# Binding a PqqD family peptide chaperone

The starting design was a 92-residue minibinder that laid its first helix across the target's strands, ran a loop alongside one of them, and reached the target's helices with its fourth helix. The target was an HPr-rel-A system PqqD family peptide chaperone from an unclassified Sphingobium, possibly a single domain of that protein.

Target sequence: MTVPTRYRAAPATDLIVRALDDITLIYHRPSSQTHMVASPVPEILDALRTTPLTAPLPEREGPGVGSERSEPPAHATQTPAQILTTLSTHFDLGDPATARPVIAAHLEEMVALGLIHRA

Starting binder sequence: RRRRRLNMTREEREEFLEFIKEVFEYQIEESFANDSELREEQMKRYREWFRENRDDFLENFDEYEDEFLEKYGLRWIFASRGFAARRRRRRR

Predicted complex (target, then binder):
Amino acid sequence: MTVPTRYRAAPATDLIVRALDDITLIYHRPSSQTHMVASPVPEILDALRTTPLTAPLPEREGPGVGSERSEPPAHATQTPAQILTTLSTHFDLGDPATARPVIAAHLEEMVALGLIHRA
Amino acid sequence: RRRRRLNMTREEREEFLEFIKEVFEYQIEESFANDSELREEQMKRYREWFRENRDDFLENFDEYEDEFLEKYGLRWIFASRGFAARRRRRRR
Repeated sequence: MTVPTRYRAAPATDLIVRALDDITLIYHRPSSQTHMVASPVPEILDALRTTPLTAPLPEREGPGVGSERSEPPAHATQTPAQILTTLSTHFDLGDPATARPVIAAHLEEMVALGLIHRA
Repeated sequence: RRRRRLNMTREEREEFLEFIKEVFEYQIEESFANDSELREEQMKRYREWFRENRDDFLENFDEYEDEFLEKYGLRWIFASRGFAARRRRRRR
């Protein structure tokens, strides 16, 4: 049984991002490289940036509710399955078992570019 | 097969150039972070150059596209291959 790889977004300060219609432009500051990317890359990056840590439950940030204190998985890292779940709200991905290896390949390409990191 | 250009509208070309400007201004800020006088001089020169050339870039974008891709550190990174059916449909 293999442990699924986890990913986290590069720090927001590493990127300058501008979305156009069908393309998103991303400048990666540490490498000084600019990328023109299309779906699902911008949506993957957004999913990793908007982890449960940064999306509190409805209601104000009231004290003492268990969901308010919900366990963040170590620093907003996510598995391909978690990312795929988020992407399903934006795309018709069809069969999840078929979509998962495709998403995993995208994640590795984004790692190679420095847009995300393996955790 | 020679080009997979995005067929950008003029408005998209403007947004692209504003992005390039933002990136280049950031690069000047970083490259000269320790010398504010030189940084200001380089920034002023770049902004003058950009203003003087912007309309030419917009009108002749196809002629400059390879130069943007090469000279300003821009690389084509296409959507990862094989995700053709993922286009977002209408939302509800």

All structures here were modeled, and every statement about binding is a prediction drawn from those models rather than a measurement. Each variant was compared with the parent, the best design up to that point. Swaps always refer to the binder.

## The first and fourth helices

The variant E12Y+F19P was a poorer predicted binder than the starting design, which remained the parent. In the first helix, binder E12 had sat near the like-charged target D21, while F19 had rested against target I16, R18, L25, I26, Y27 and T34. The variant had no reliable pose. Proline removes the aromatic ring and tends to break helices, so it was the likelier cause, though the swaps were not tested apart.

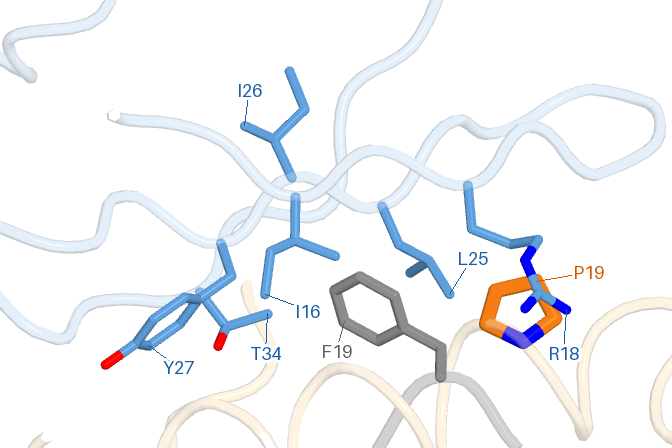
F19P on the parent's pose, with the old side chain gray, the new one orange, and target I16, R18, L25, I26, Y27 and T34 blue. Each close-up shows one of several predicted models, with close polar atoms joined by dashes; the text follows the consensus of the predictions, so the two can differ.

F83I+R91I left predicted binding about unchanged and was not kept. In the fourth helix, binder F83 had touched target P40, L93, V102, I103 and H106; the smaller isoleucine reached only P40 and V102. Binder position 91 made no lasting contact either way. This greasy patch apparently tolerated a less complete filling.

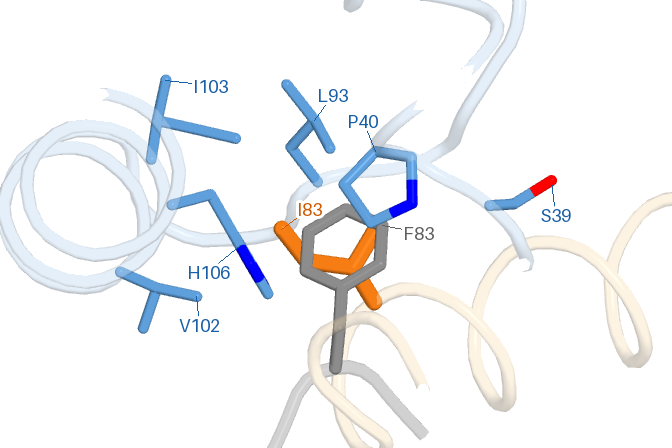
F83I beside target P40, L93, V102, I103 and H106.

With F16K, the design was less likely to bind, by the model, and the swap was dropped. Binder F16, in the first helix, had leaned on target L25, and with lysine the complex could not be placed with confidence. A charged, flexible side chain was presumably a poor substitute for a ring against leucine.

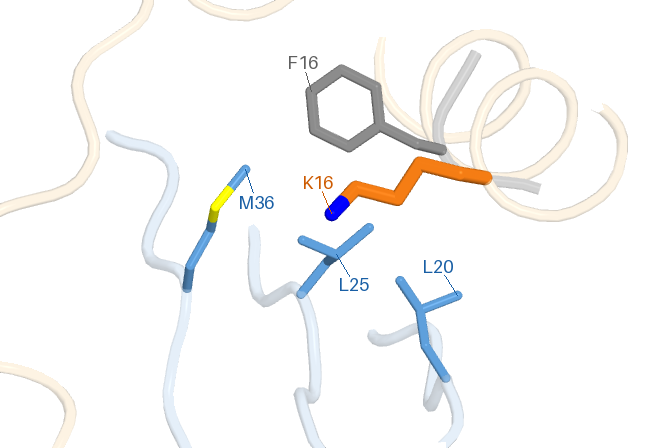
F16K on the parent's pose, near target L20, L25 and M36.

## The surface around target R18 and L20

E15R gave a better predicted binder and became the parent. Binder E15 had formed a salt bridge with target R18 and touched L20. Arginine lay against both residues and hydrogen-bonded to the backbone of target A19. Binder M8 also gained contact with target L20, while binder I77 lost its backbone hydrogen bond to target M36. Arginine's long stem and hydrogen-bonding tip seem to have been worth more here than the charge pair.

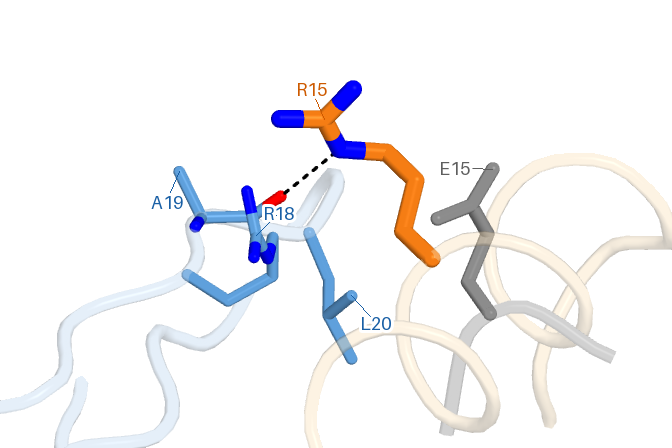
E15R with target R18, A19 and L20.

E22Q+R89F was a poorer predicted binder and was set aside. In the first helix, Q22 kept the contact with target I16 but traded glutamate's salt bridge to target R18 for a hydrogen bond. In the binder's tail, F89 met target S39, E43 and F91, where arginine had held nothing steadily. The pose shifted, and binder residues 74 to 76 picked up contacts with target M36 and I23. The lost charge pair may have outweighed these gains, but either swap could have been responsible.

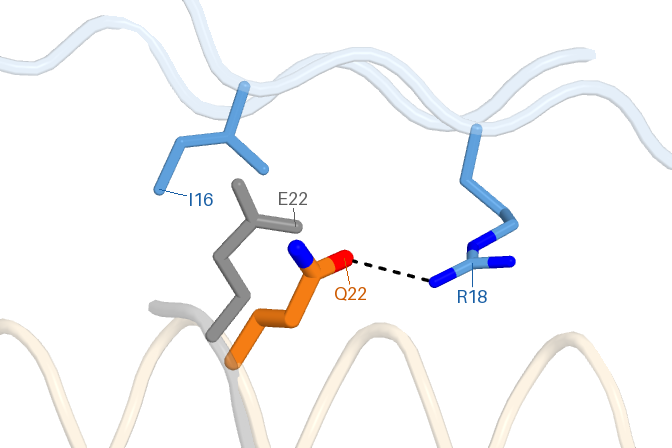
E22Q with target I16 and R18.

The model also rated M8R+R86E less likely to bind, so the parent stayed. Binder M8, in the loop before the first helix, had rested on target L20; arginine only grazed target L20, I23 and M36. In the tail, R86 had lacked a steady partner, and E86 brushed the like-charged target D92. The pose moved, and binder E12 lost contact with target L20. Both new charges plausibly suited their surroundings poorly.

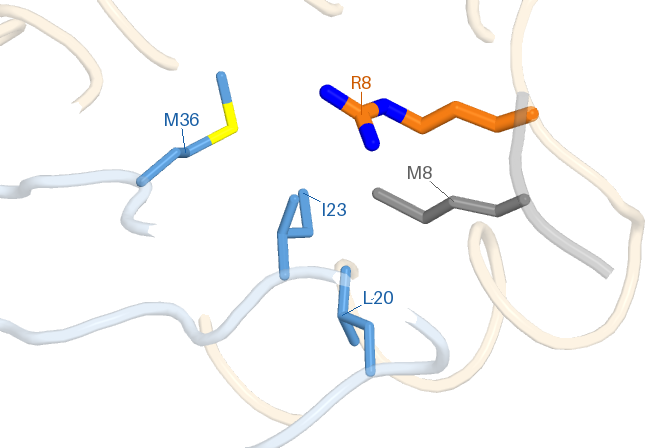
M8R near target L20, I23 and M36.

## The surface around target Y27

Q27M made a far poorer predicted binder and was discarded. Binder Q27, in the first helix, had hydrogen-bonded to target Y27, and the methionine variant found no dependable pose. Methionine is similar in length but lacks the amide, which suggests that this polar contact helped hold the helix in place.

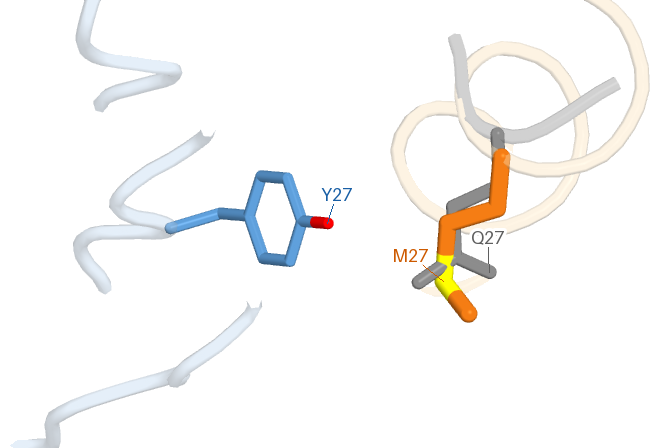
Q27M beside target Y27.

V23L+R89N was much less likely to bind, by the model, and was not kept. Binder V23 had nestled against target I16 and Y27, whereas R89 had no steady partner. The modeled pose became uncertain. Leucine may have been too bulky for the space under the helix, although the tail swap could not be ruled out.

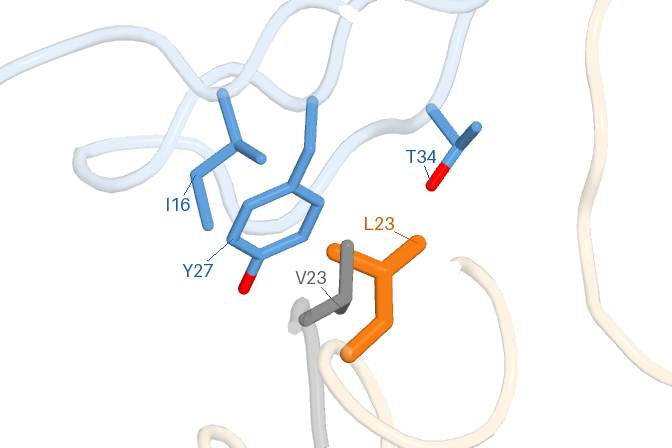
V23L near target I16, Y27 and T34.

## The loops flanking the fourth helix

G73N+A85G was a better predicted binder, and both swaps passed into the parent. Neither binder position had held a steady contact in the previous parent. Afterwards, N73 lightly touched target S32 and T34, and G85 skimmed target F91, D92 and L93, while binder M8 lost its hold on target L20. Such faint contacts did not explain the gain; a change in backbone flexibility was one possibility.

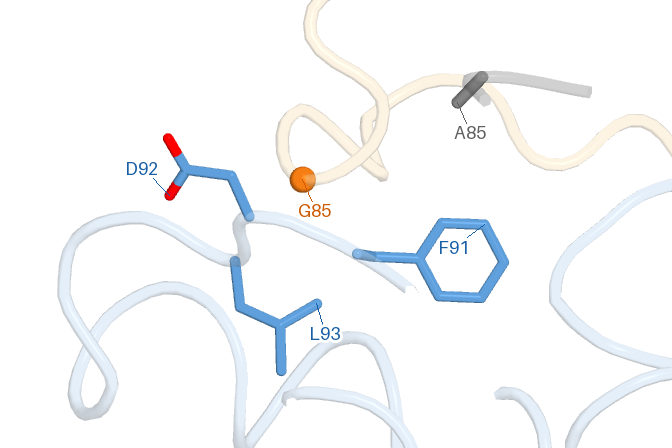
A85G, with the old binder laid onto the new pose, near target F91, D92 and L93.

By the model, L74M+I77V was more likely to bind, and it became the parent. Binder M74 lay against target T34, as leucine had. Binder I77 had by then only grazed target M36, but valine settled against target H35 and L113 and restored the backbone hydrogen bond to M36. The smaller side chain may have let the loop pair more closely with the target strand, though methionine's share was unknown.

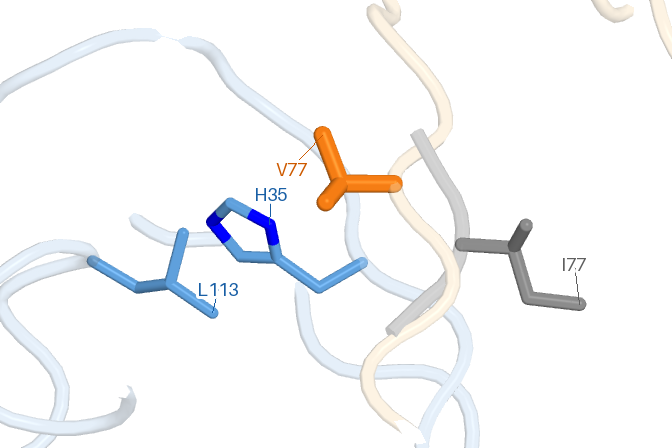
I77V, with the old binder laid onto the new pose, beside target H35 and L113.

## The first helix on the target's strands

V23I+Y26K was a much poorer predicted binder, leaving the parent in place. At binder position 23, isoleucine kept valine's contact with target Y27 but lost target I16. Binder Y26 had covered target I16, Y27 and R29, whereas lysine touched only the like-charged R29. A new salt bridge from binder E30 to target R29 did not compensate. Thinner cover over target I16 and Y27 was the probable cost, and both swaps contributed to that thinning.

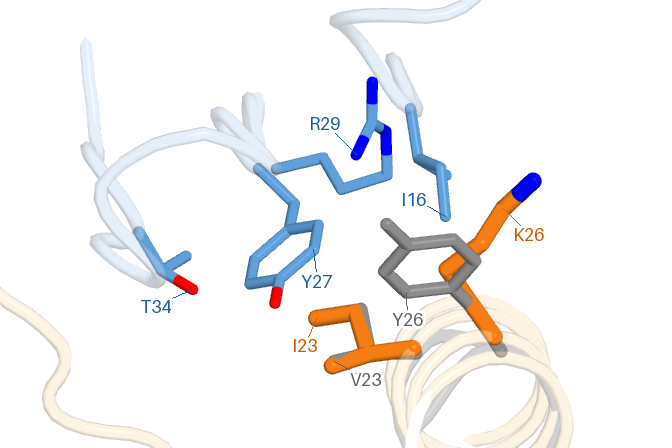
V23I+Y26K with target I16, Y27, R29 and T34.

F19M+R88L, too, was far less likely to bind in the model and was dropped. Binder F19 had occupied its broad site among target I16, R18, L25, I26, Y27 and T34. In the tail, binder R88 had hydrogen-bonded to the backbone at target S88, H90 and F91 and lain against H90, F91 and D92. No trustworthy pose remained. As with proline, losing the ring at binder position 19 coincided with losing the pose, but again a second swap shared the blame.

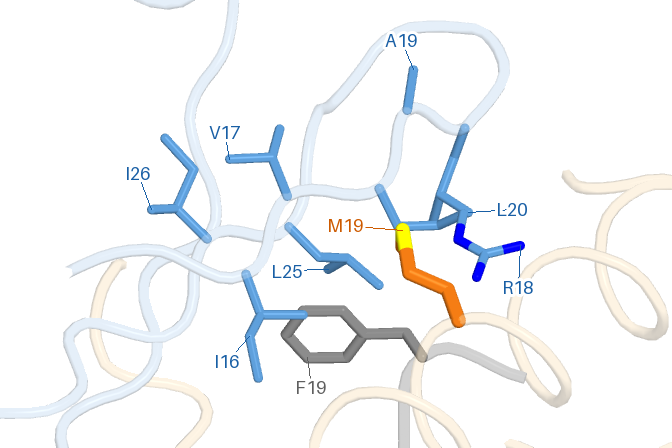
F19M on the parent's pose, near target I16, R18, L25 and I26.

## The two ends of the interface

M8L+F83Y yielded a better predicted binder and was carried forward. Binder L8 sat against target L20, which methionine had been only brushing. Binder F83 had been touching target S39, P40, F91, L93 and I103; tyrosine touched P40, L93 and V102. Since isoleucine at 83 had also accompanied little change, firmer hydrophobic contact from L8 was a plausible source of the gain, though it was not isolated.

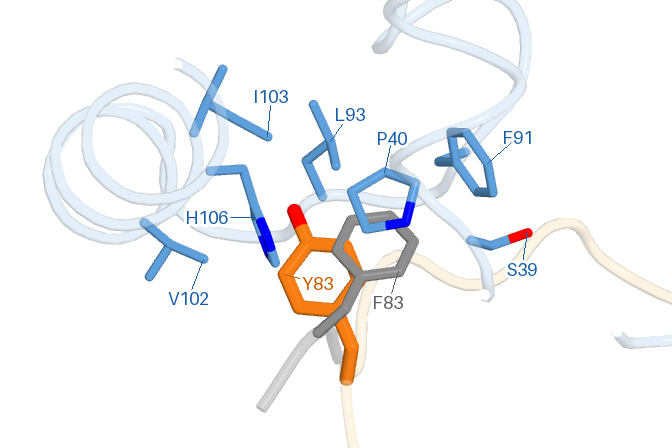
F83Y among target S39, P40, F91, L93, V102 and I103.

A84N+R89L was about as likely to bind as the parent, by the model, and was not adopted. Binder position 84 exchanged a faint contact with target D92 for one with L93. Unlike the unengaged arginine, binder L89 lay against target S39, P40, E43, F91 and L93, with its backbone hydrogen-bonded to S39. However, the pose shifted. Binder R15 lost a salt bridge it had acquired with target D21, and the binder loop at 74 to 77 gave up contacts with target M36 while gaining others at Q33 and T34. Gains and losses appeared to cancel.

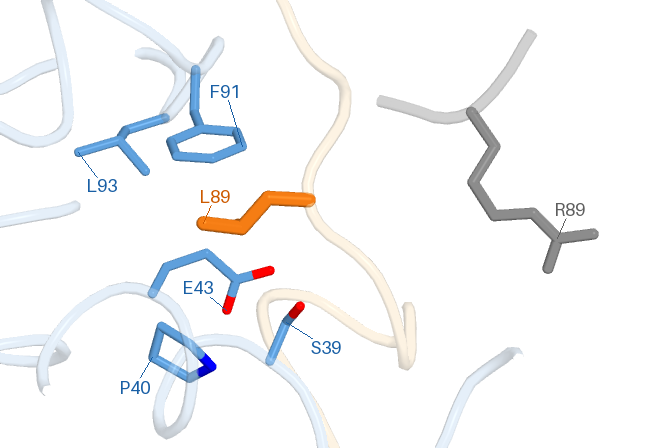
R89L, with the old binder laid onto the new pose, near target S39, P40, E43, F91 and L93.

L69V+F78E was a better predicted binder and took over as the parent. In the third helix, V69 gave up leucine's contact with target M36. In the fourth, F78 had touched target V37, V41, H106 and E109, whereas E78 only hydrogen-bonded through its backbone to E109. Binder V77 gained contact with target E109, and binder R88 with target F91. The contacts did not readily explain the improvement, since packing was lost and like charges were brought together. Less bulk may have let the neighboring loop seat better.

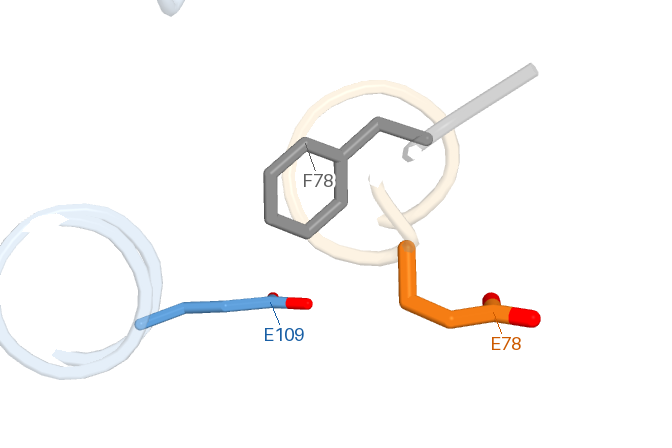
F78E, with the old binder laid onto the new pose, beside target E109.

L8F+R89K was less likely to bind, by the model, and was not retained. Binder F8 kept leucine's contact with target L20 and added I23, while position 89 remained unengaged. Binder R15, however, lost its hydrogen bond to the backbone of target A19. The larger ring may have disturbed that nearby contact.

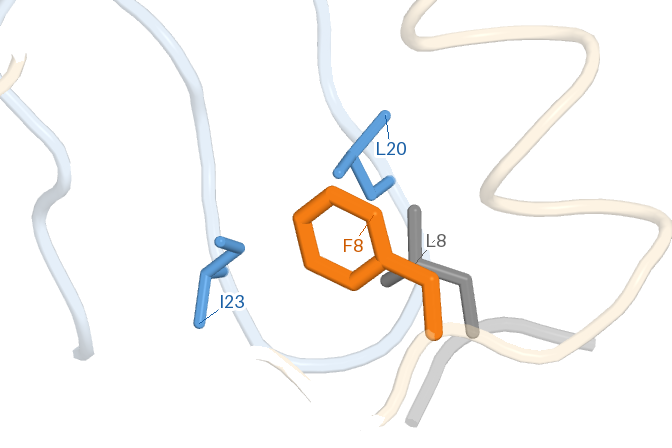
L8F with target L20 and I23.

## The whole interface

The best design carried M8L+E15R+L69V+G73N+L74M+I77V+F78E+F83Y+A85G. It was a far better predicted binder than the starting design, and its interface was modeled with confidence.

Final binder sequence: RRRRRLNLTREERERFLEFIKEVFEYQIEESFANDSELREEQMKRYREWFRENRDDFLENFDEYEDEFVEKYNMRWVEASRGYAGRRRRRRR

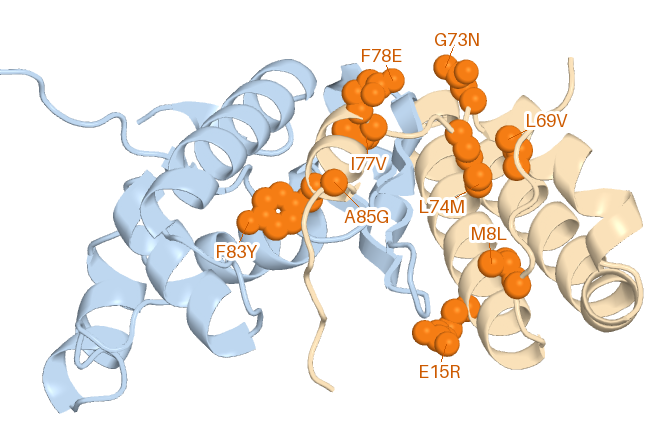
The final complex, with the target pale blue, the binder pale orange, and side chains that differ from the start as orange spheres.

The predictions favored a first helix that covered the target's strands with aromatic rings at binder F16, F19 and Y26, a compact V23 against target I16 and Y27, and an amide at Q27 to hydrogen-bond with target Y27. Around target R18, they favored an acidic binder E22 for the salt bridge and a long, basic R15 reaching target A19 and D21. A medium-sized hydrophobic residue such as binder L8 suited target L20.

They also favored backbone pairing of the binder loop with target T34 and M36, with a small V77 against target H35 and L113. Binder position 83 accepted several largely hydrophobic side chains near target P40 and L93, and position 78 did not need a ring.

The predictions argued against lysine at binder 16 and methionine at 27. Less certainly, because those swaps came in pairs, they disfavored losing the rings at 19 and 26, enlarging 23, neutralizing 22, or placing arginine or phenylalanine at 8. Extra contacts from tail position 89 came with shifted poses and no predicted gain.